Side-chain changes in a minibinder against a bacterial four-helix bundle protein

The starting design is a 93-residue minibinder that lays its second and third helices against a helical face of the target, a bacterial four-helix bundle protein.

Target sequence: MALIVSFRDLDVYKLAREQAWRIFTITKLFPKEERYSLTDQIRRSSRAVDALIAEAWARRRYRAAFVNKINEAMGEAMETQAWLDQAYDCRYLDREQHHELDGAWQHIGAMLNKMIDRADDFCKVSRK

Starting binder sequence: GLTPEEAARRLVELFKGEDAETVFRILFEVFLAMQDLARALKRIAREDPGSEEGKRIYKAYKEVQRFNWALARYLFELKGEIIRREEEEAARQ

In silico complex, binder last:
């Protein structure tokens, strides 16, 4: 569609940005002892995802570069799920909070997998 | 020569037939350990990037990354299967 003119128009970017904000908000309730450990780790990984999507978009001219950046984003999404599991194990999240957040990051990962599968659709703009 | 993608596939095959949640937990820990390894390799390579040792370490970093990307793709699919099974079981109750 000619309506996607910025990485900001990508559904996966919008979701990743929203979910990183939710991670920021929920982690305000984590014990301050985690400030430079679990809280720092989960905020880093969640925020990395939307940034890597934007970087992948900028590199659409080069399929391998695009795919590499989306793969990197997928790894950070998986790592965010790992930190959510640890937050749940530590009782910083209840079962419902964990289920909802984990599901959202699972969805982001699935969308990133689909982007890799359809990389040619994102990269065909560059023809020479 | 075994590509990183082939190595990840072979690791996954070692658990064929095992309980899906058990496989996920084990391979997820492998993924996390390998992510930490990749970060360490990248950091060390950047300390002396022009040297032959730095170049070898950077190559190792890229291979670990490729391995972990393949593993992460499998883990997302496996987690999706686990979630679907849990939803089907809940619907029966």
């Amino acid at each position: 569609m000619a309506l996607i003119v910025s990485f900001r128009d990508l559904d996966v970017y919008k979701l990743a940005r929203e979910q990183a904000w939710r991670i920021f908000t929920i982690t305000k309730l984590f014990p301050k002892e985690e400030r430079y450990s679990l809280t720092d780790q989960i905020r880093r990984s969640s925020r990395a995802v939307d940034a890597l999507i934007a970087e992948a978009w900028a590199r659409r001219r080069y399929r391998a570069a695009f795919v590499n950046k989306i793969n990197e984003a997928m790894g950070e999404a998986m790592e965010t799920q790992a930190w959510l599991d640890q937050a749940y194990d530590c009782r910083y999240l209840d079962r419902e909070q964990h289920h909802e957040l984990d599901g959202a990051w699972q969805h982001i990962g699935a969308m990133l997998n689909k982007m890799i599968d359809r990389a040619d659709d994102f990269c065909k703009v560059s023809r020479k | 020569g075994l590509t990183p993608e082939e190595a990840a596939r072979r690791l996954v095959e070692l658990f064929k037939g095992e309980d899906a949640e058990t496989v996920f937990r084990i391979l997820f820990e492998v993924f996390l350990a390998m992510q930490d390894l990749a970060r360490a390799l990248k950091r060390i390579a950047r300390e002396d990037p022009g040297s032959e040792e730095g170049k070898r370490i950077y190559k190792a970093y890229k291979e670990v990354q490729r391995f972990n990307w393949a593993l992460a793709r499998y883990l997302f699919e496996l987690k999706g299967e686990i979630i679907r099974r849990e939803e089907e079981e809940a619907a029966r109750q």

From the binder's second helix, F28, F31 and L32 cover the target's surface around G75, M78, E79 and A82, while Q35 and R39 meet the acidic side chains of target E76 and E79. On the third helix, binder W69 lies over target N68, N71 and E72, R73 reaches N113 and D117, and L75 touches M78. Further along, binder F76 sits between target M74, M78, Q106 and G109, K79 pairs with D102, and I83 leans on Q106.

All structures and binding effects here come from computation, with nothing measured. Each variant is compared with the baseline, meaning the best design up to that point.

With K79E, computed binding goes down sharply. The binder's lysine forms a salt bridge with target D102 and rests against Q106, whereas the glutamate variant cannot be placed on the target with confidence. The likely cause is that an attraction becomes a repulsion between neighboring carboxylates.

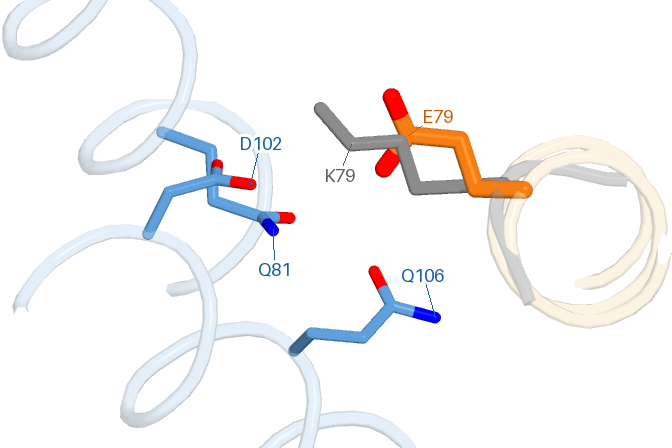
K79E laid onto the earlier design's pose near target Q81, D102 and Q106, with the old side chain gray, the new one orange and target residues blue. Throughout, dashed lines are the polar contacts of just the one model drawn; some don't hold up in repeat predictions, and the text doesn't count them.

R39K comes out far behind in the prediction. Binder R39 bridges to target E76 and E79 despite the like charge of target R44 nearby, and with lysine no reliable binding arrangement emerges. Since the charge is unchanged, arginine's reach and its broad hydrogen-bonding head probably matter here.

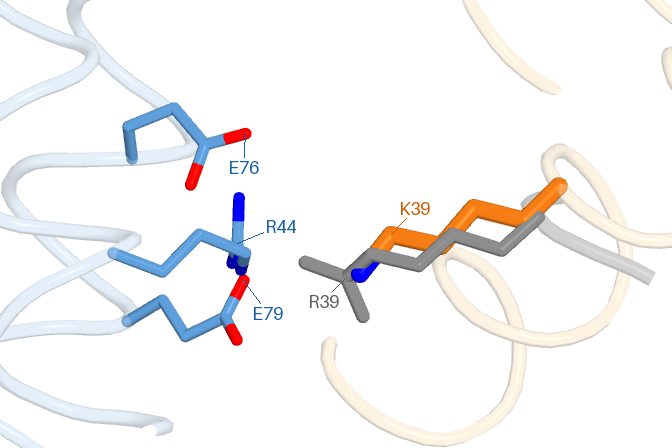
R39K beside target R44, E76 and E79.

L32I is predicted to be harmless, though no better. Isoleucine touches target E79 and A82 just as leucine does, so this spot seems indifferent to where the side chain branches. The baseline keeps leucine.

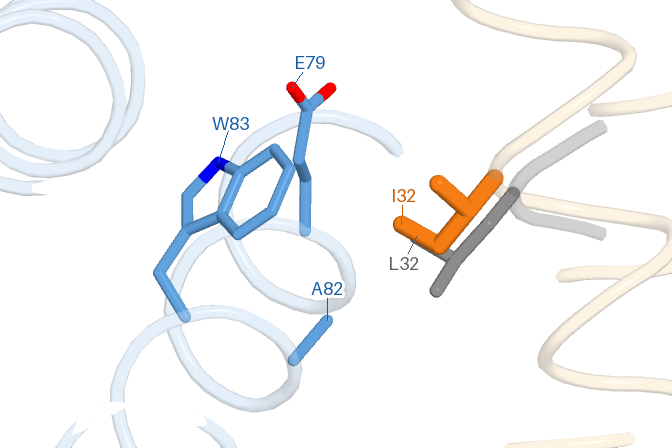
L32I with target E79, A82 and W83.

For F76R, the modelled interface deteriorates. The binder's arginine stays against target M78 and G109 and adds side-chain hydrogen bonds to Q81 and Q106, but it gives up the ring's contact with M74 and A77. Those bonds apparently do not repay the lost packing and the cost of putting a charge in a partly nonpolar site.

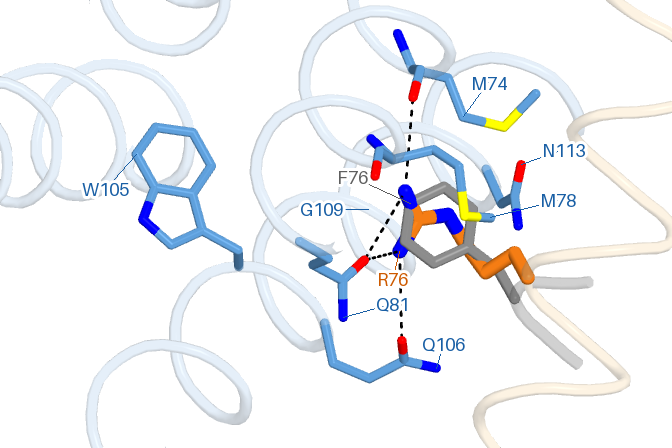
F76R among target M74, M78, Q81, W105, Q106, G109 and N113.

A72M brings a large increase in predicted affinity. The binder's alanine only grazes target M78, while methionine lies against both M74 and M78. Next door, binder R73 leaves M74 and hydrogen-bonds to target N71. A flexible, nonpolar side chain seems to fill space that alanine leaves empty, and this variant becomes the baseline.

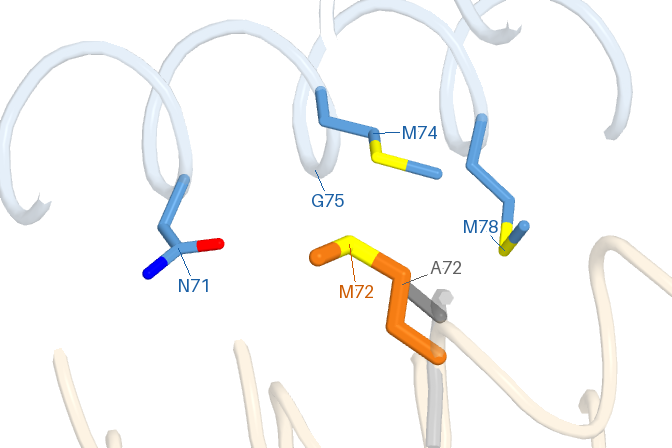
A72M with target N71, M74, G75 and M78.

I83R is predicted to be helpful. Arginine preserves the isoleucine's contact with target Q106 and adds a salt bridge to D102, the aspartate that binder K79 pairs with in the starting design. A long cationic side chain can offer both packing and charge pairing, which plausibly explains the gain. It joins M72 in the baseline.

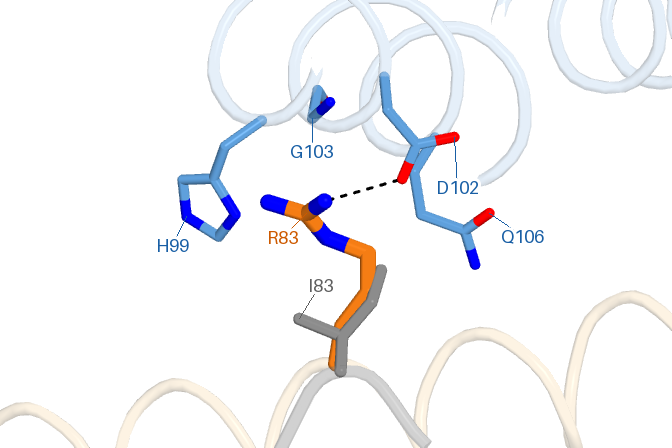
I83R near target H99, D102, G103 and Q106.

With E86Q, predicted affinity decreases. The binder's glutamate has no lasting contact with the target, and glutamine merely brushes target H99. The contacts do not explain this result.

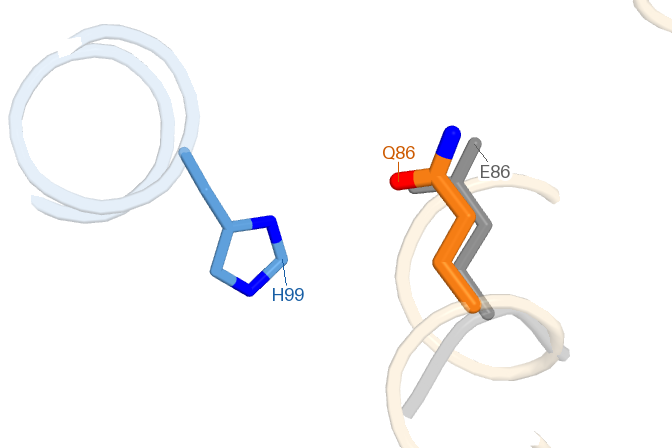
E86Q and target H99.

W69N sends computed binding steeply down. Tryptophan covers target N71 and E72, while asparagine keeps contact with N71 and hydrogen-bonds to it and to N68. Elsewhere, binder F31 loses target M78 and binder Q35 loses its hydrogen bond to E79. A small amide appears to be a poor replacement for the broad ring, with effects that spread to the second helix.

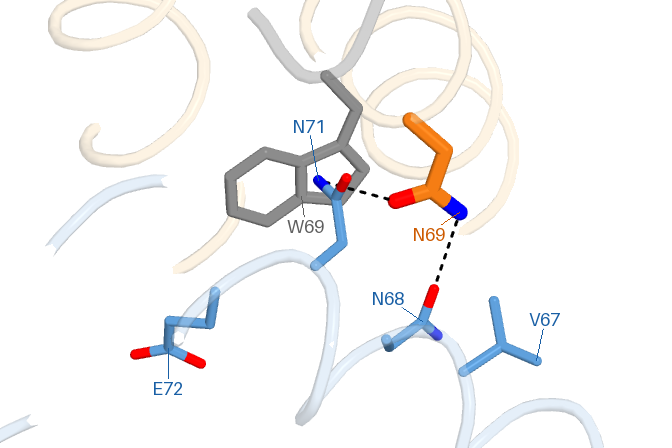
W69N near target V67, N68, N71 and E72.

M72W is predicted to be very harmful. In the baseline, the binder's methionine fits against target N71, M74 and M78, but the tryptophan variant yields no trustworthy complex. The rigid indole is probably too bulky for that space.

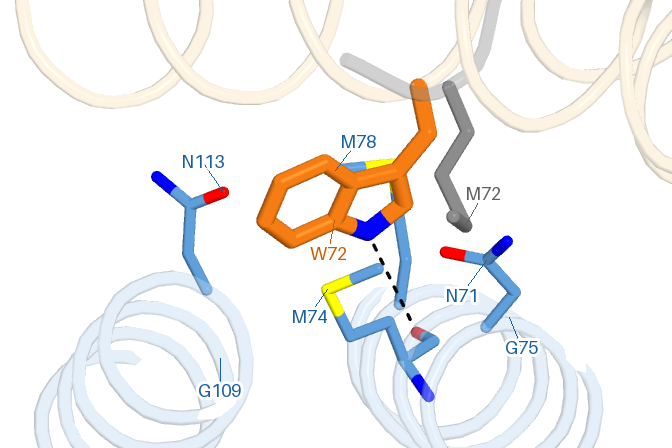
M72W among target N71, M74, G75, M78, G109 and N113.

M72Y falls far behind in the prediction. Tyrosine holds on to target M74 but loses N71 and M78. Binder F76 also comes off M74 and Q35 loses its bond to E79, and a new hydrogen bond from binder Y61 to target E72 does not make up for it. Taken with alanine and tryptophan, this suggests a space that rewards filling but needs a side chain that can bend.

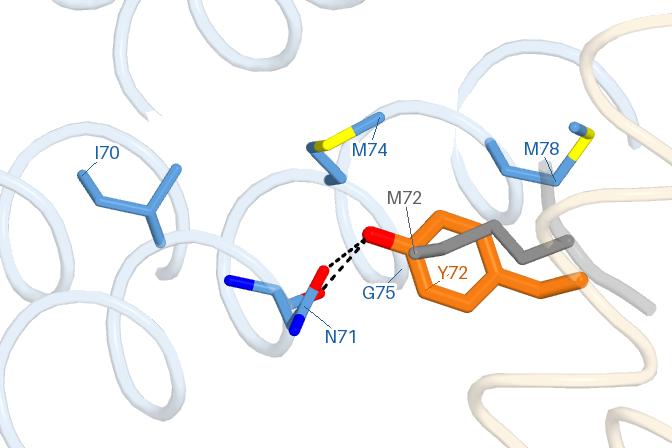
M72Y with target I70, N71, M74, G75 and M78.

F76H leaves computed binding about level. Histidine matches the phenylalanine's contacts with target M74, Q106, G109 and A110, and adds hydrogen bonds to Q106 and the backbone of A110. Binder W69 shifts from target E72 to N68. The extra bonds may only offset the cost of taking a polar ring out of water, and F76 stays in the baseline.

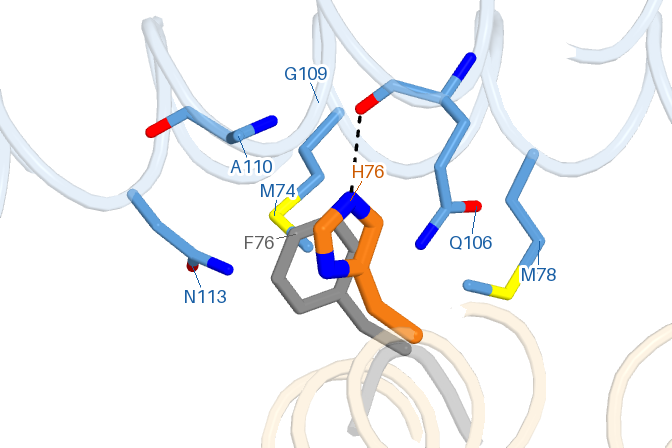
F76H among target M74, M78, Q106, G109, A110 and N113.

After F76L, predicted affinity is essentially unchanged. Leucine keeps target M74, G109 and the backbone hydrogen bond to Q106, and it trades packing against Q106 and A110 for M78. Binder W69 slips off target E72. An aromatic ring thus seems unnecessary at this position, although leucine offers no gain and is not carried forward.

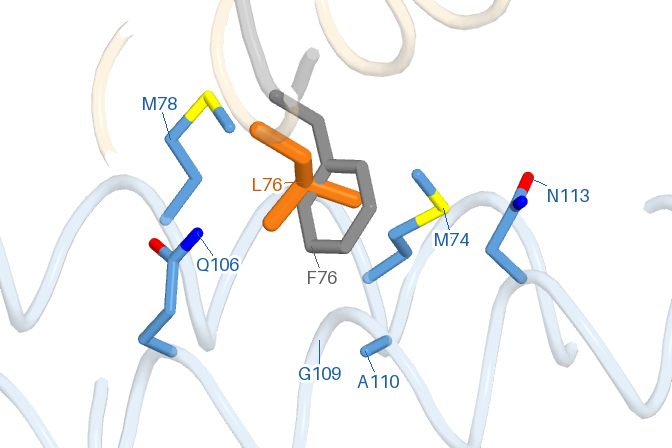
F76L among target M74, M78, Q106, G109, A110 and N113.

With F28D, the modelled interface deteriorates severely. The binder's phenylalanine covers target M78 and A82, and the aspartate variant finds no dependable position on the target. A short, charged side chain presumably leaves that nonpolar patch uncovered, while adding negative charge to an already acidic face.

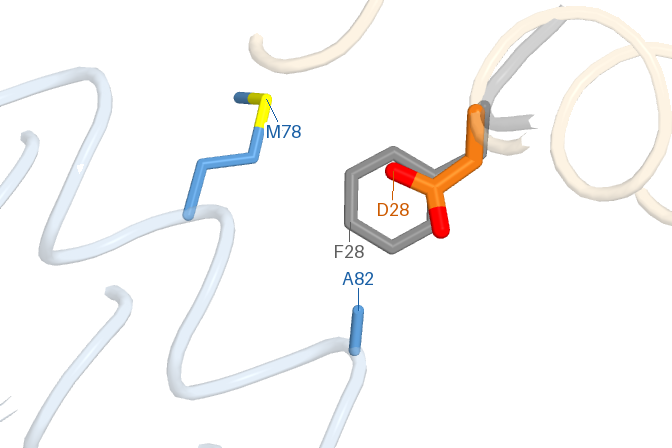
F28D laid onto the earlier design's pose beside target M78 and A82.

R83F causes a large drop in computed binding. The ring settles against target H99 and G103, giving up both the arginine's salt bridge to D102 and its contact with Q106. Binder W69 again moves from target E72 to N68. Isoleucine also lacks the salt bridge and trails arginine, so charge pairing looks more useful here than nonpolar bulk.

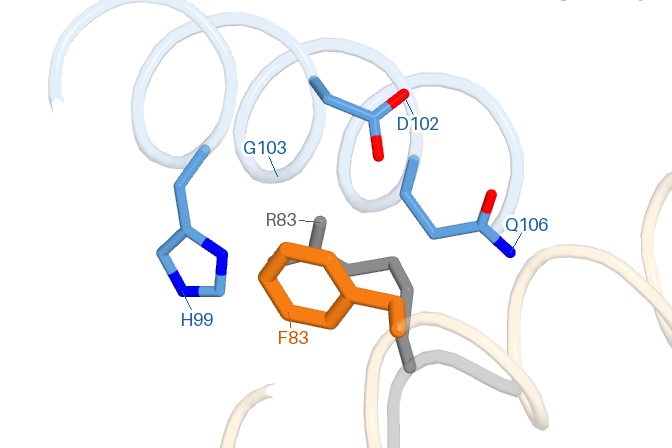
R83F near target H99, D102, G103 and Q106.

F31N comes out a long way behind in the prediction. Binder F31 lies across target G75 and M78, and with asparagine the binding arrangement becomes uncertain. A glycine leaves a shallow hollow on a helix that a flat ring can cover well, and a small polar amide probably cannot do the same.

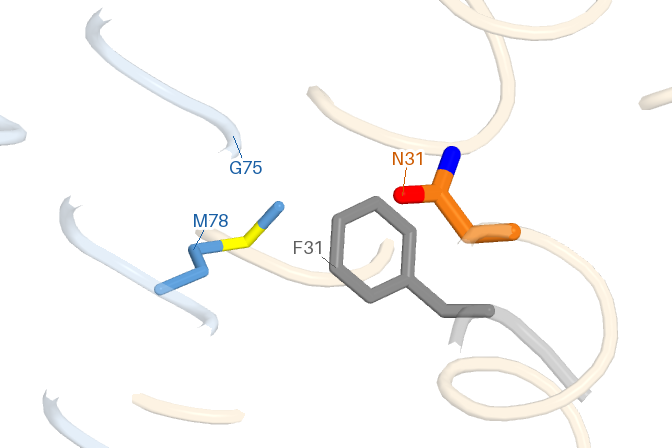
F31N with target G75 and M78.

R39H is predicted to be harmful. Histidine makes no persistent contact with the target, so the salt bridges to E76 and E79 disappear, and binder W69 swaps target E72 for N68. Being shorter and mostly neutral, histidine seems unable to stand in for arginine. The contacts do not show why it costs less than lysine.

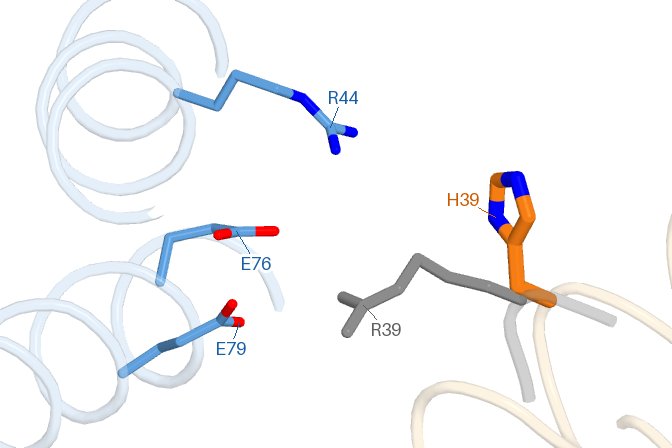
R39H beside target R44, E76 and E79.

For F76Y, predicted affinity decreases greatly. Tyrosine hydrogen-bonds to the backbone of target M74 and M78 and gains contact with M78 while losing A110. Binder Q35 loses target E79, and W69 loses E72. Since histidine and leucine are tolerated and arginine is not, length may be the problem, with the added hydroxyl forcing the binder to sit differently.

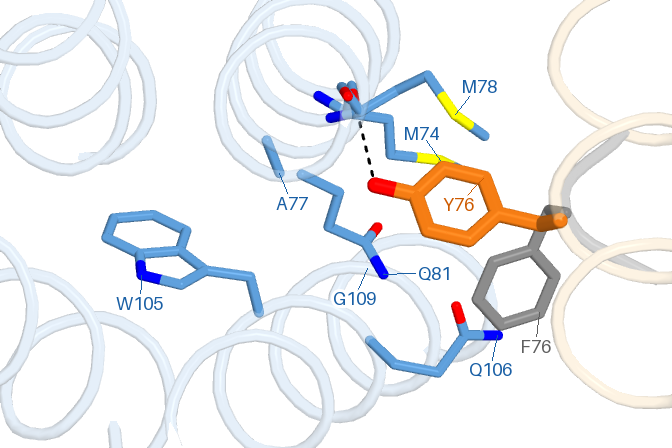
F76Y among target M74, A77, M78, Q81, W105, Q106 and G109.

With W69Q, computed binding goes down by a wide margin. Glutamine hydrogen-bonds to target N68 and touches N71, but it no longer covers E72, and binder Q35 loses its bond to E79. As with asparagine, a new hydrogen bond seems worth less than the tryptophan's wide surface, even over polar target residues.

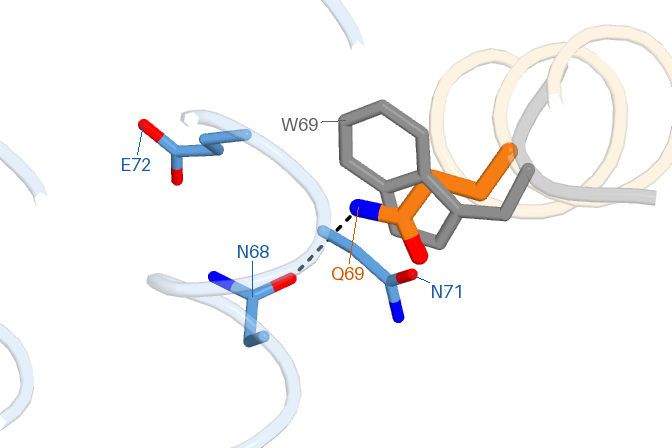
W69Q near target N68, N71 and E72.

With Q35R, the modelled interface improves. The glutamine's hydrogen bond to target E79 gives way to salt bridges with both E76 and E79. Binder R39 cedes E79, and R35 takes its place near target R44. Binder L32 also leaves E79, while F24 gains target M78, M72 gains G75, and Q65 hydrogen-bonds to N68. Better pairing with the glutamates probably drives the gain, perhaps helped by these small adjustments, and the change is kept.

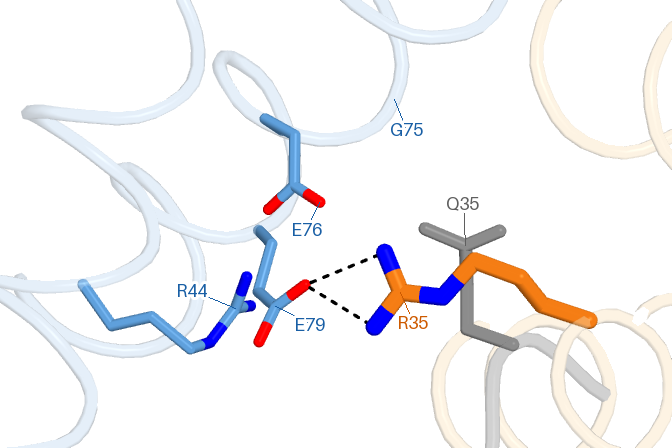
Q35R with target R44, G75, E76 and E79.

That variant is the best design overall. It carries Q35R, A72M and I83R, has a confidently modelled interface, and comes out far ahead of the starting design in the prediction.

Final binder sequence: GLTPEEAARRLVELFKGEDAETVFRILFEVFLAMRDLARALKRIAREDPGSEEGKRIYKAYKEVQRFNWALMRYLFELKGEIRRREEEEAARQ

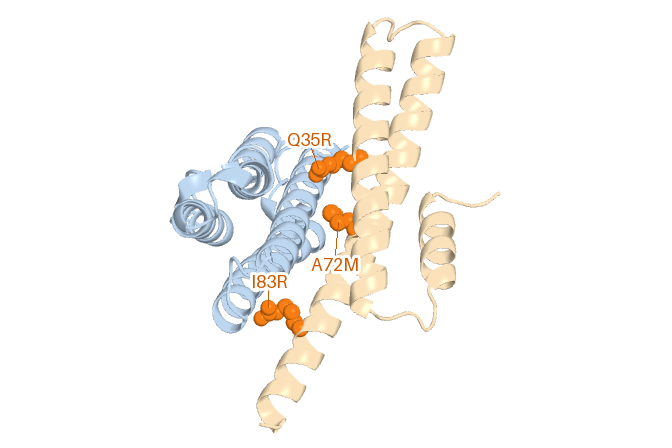
The whole final complex, with the target pale blue, the binder pale orange and the side chains that differ from the start as orange spheres.

The predictions favor a binder that covers the target's nonpolar patch around M74, G75, M78 and A82 with closely fitting side chains. Phenylalanines at binder positions 28 and 31 and a flexible methionine at 72 do much of this, with F24 and L75 also touching target M78. Tryptophan at 69 extends the cover over target N71 and E72. Position 76 takes phenylalanine, leucine or histidine about equally well, and position 32 takes leucine or isoleucine.

On either side of that patch, the predictions favor positive charge facing the target's acidic residues. That means arginines at binder positions 35 and 39 for target E76 and E79, and lysine at 79 with arginine at 83 for target D102. In the final model, binder K79 also reaches target D85, and R25 pairs with D89.

They disfavor small polar replacements for the binder's rings at 28, 31 and 69, bulky aromatics at 72 and 83, tyrosine or arginine at 76, and an acid at 79. Even mild-looking swaps, such as lysine for R39 or glutamine for E86, lower predicted affinity. Extra hydrogen bonds are not expected to help when they come at the expense of fit.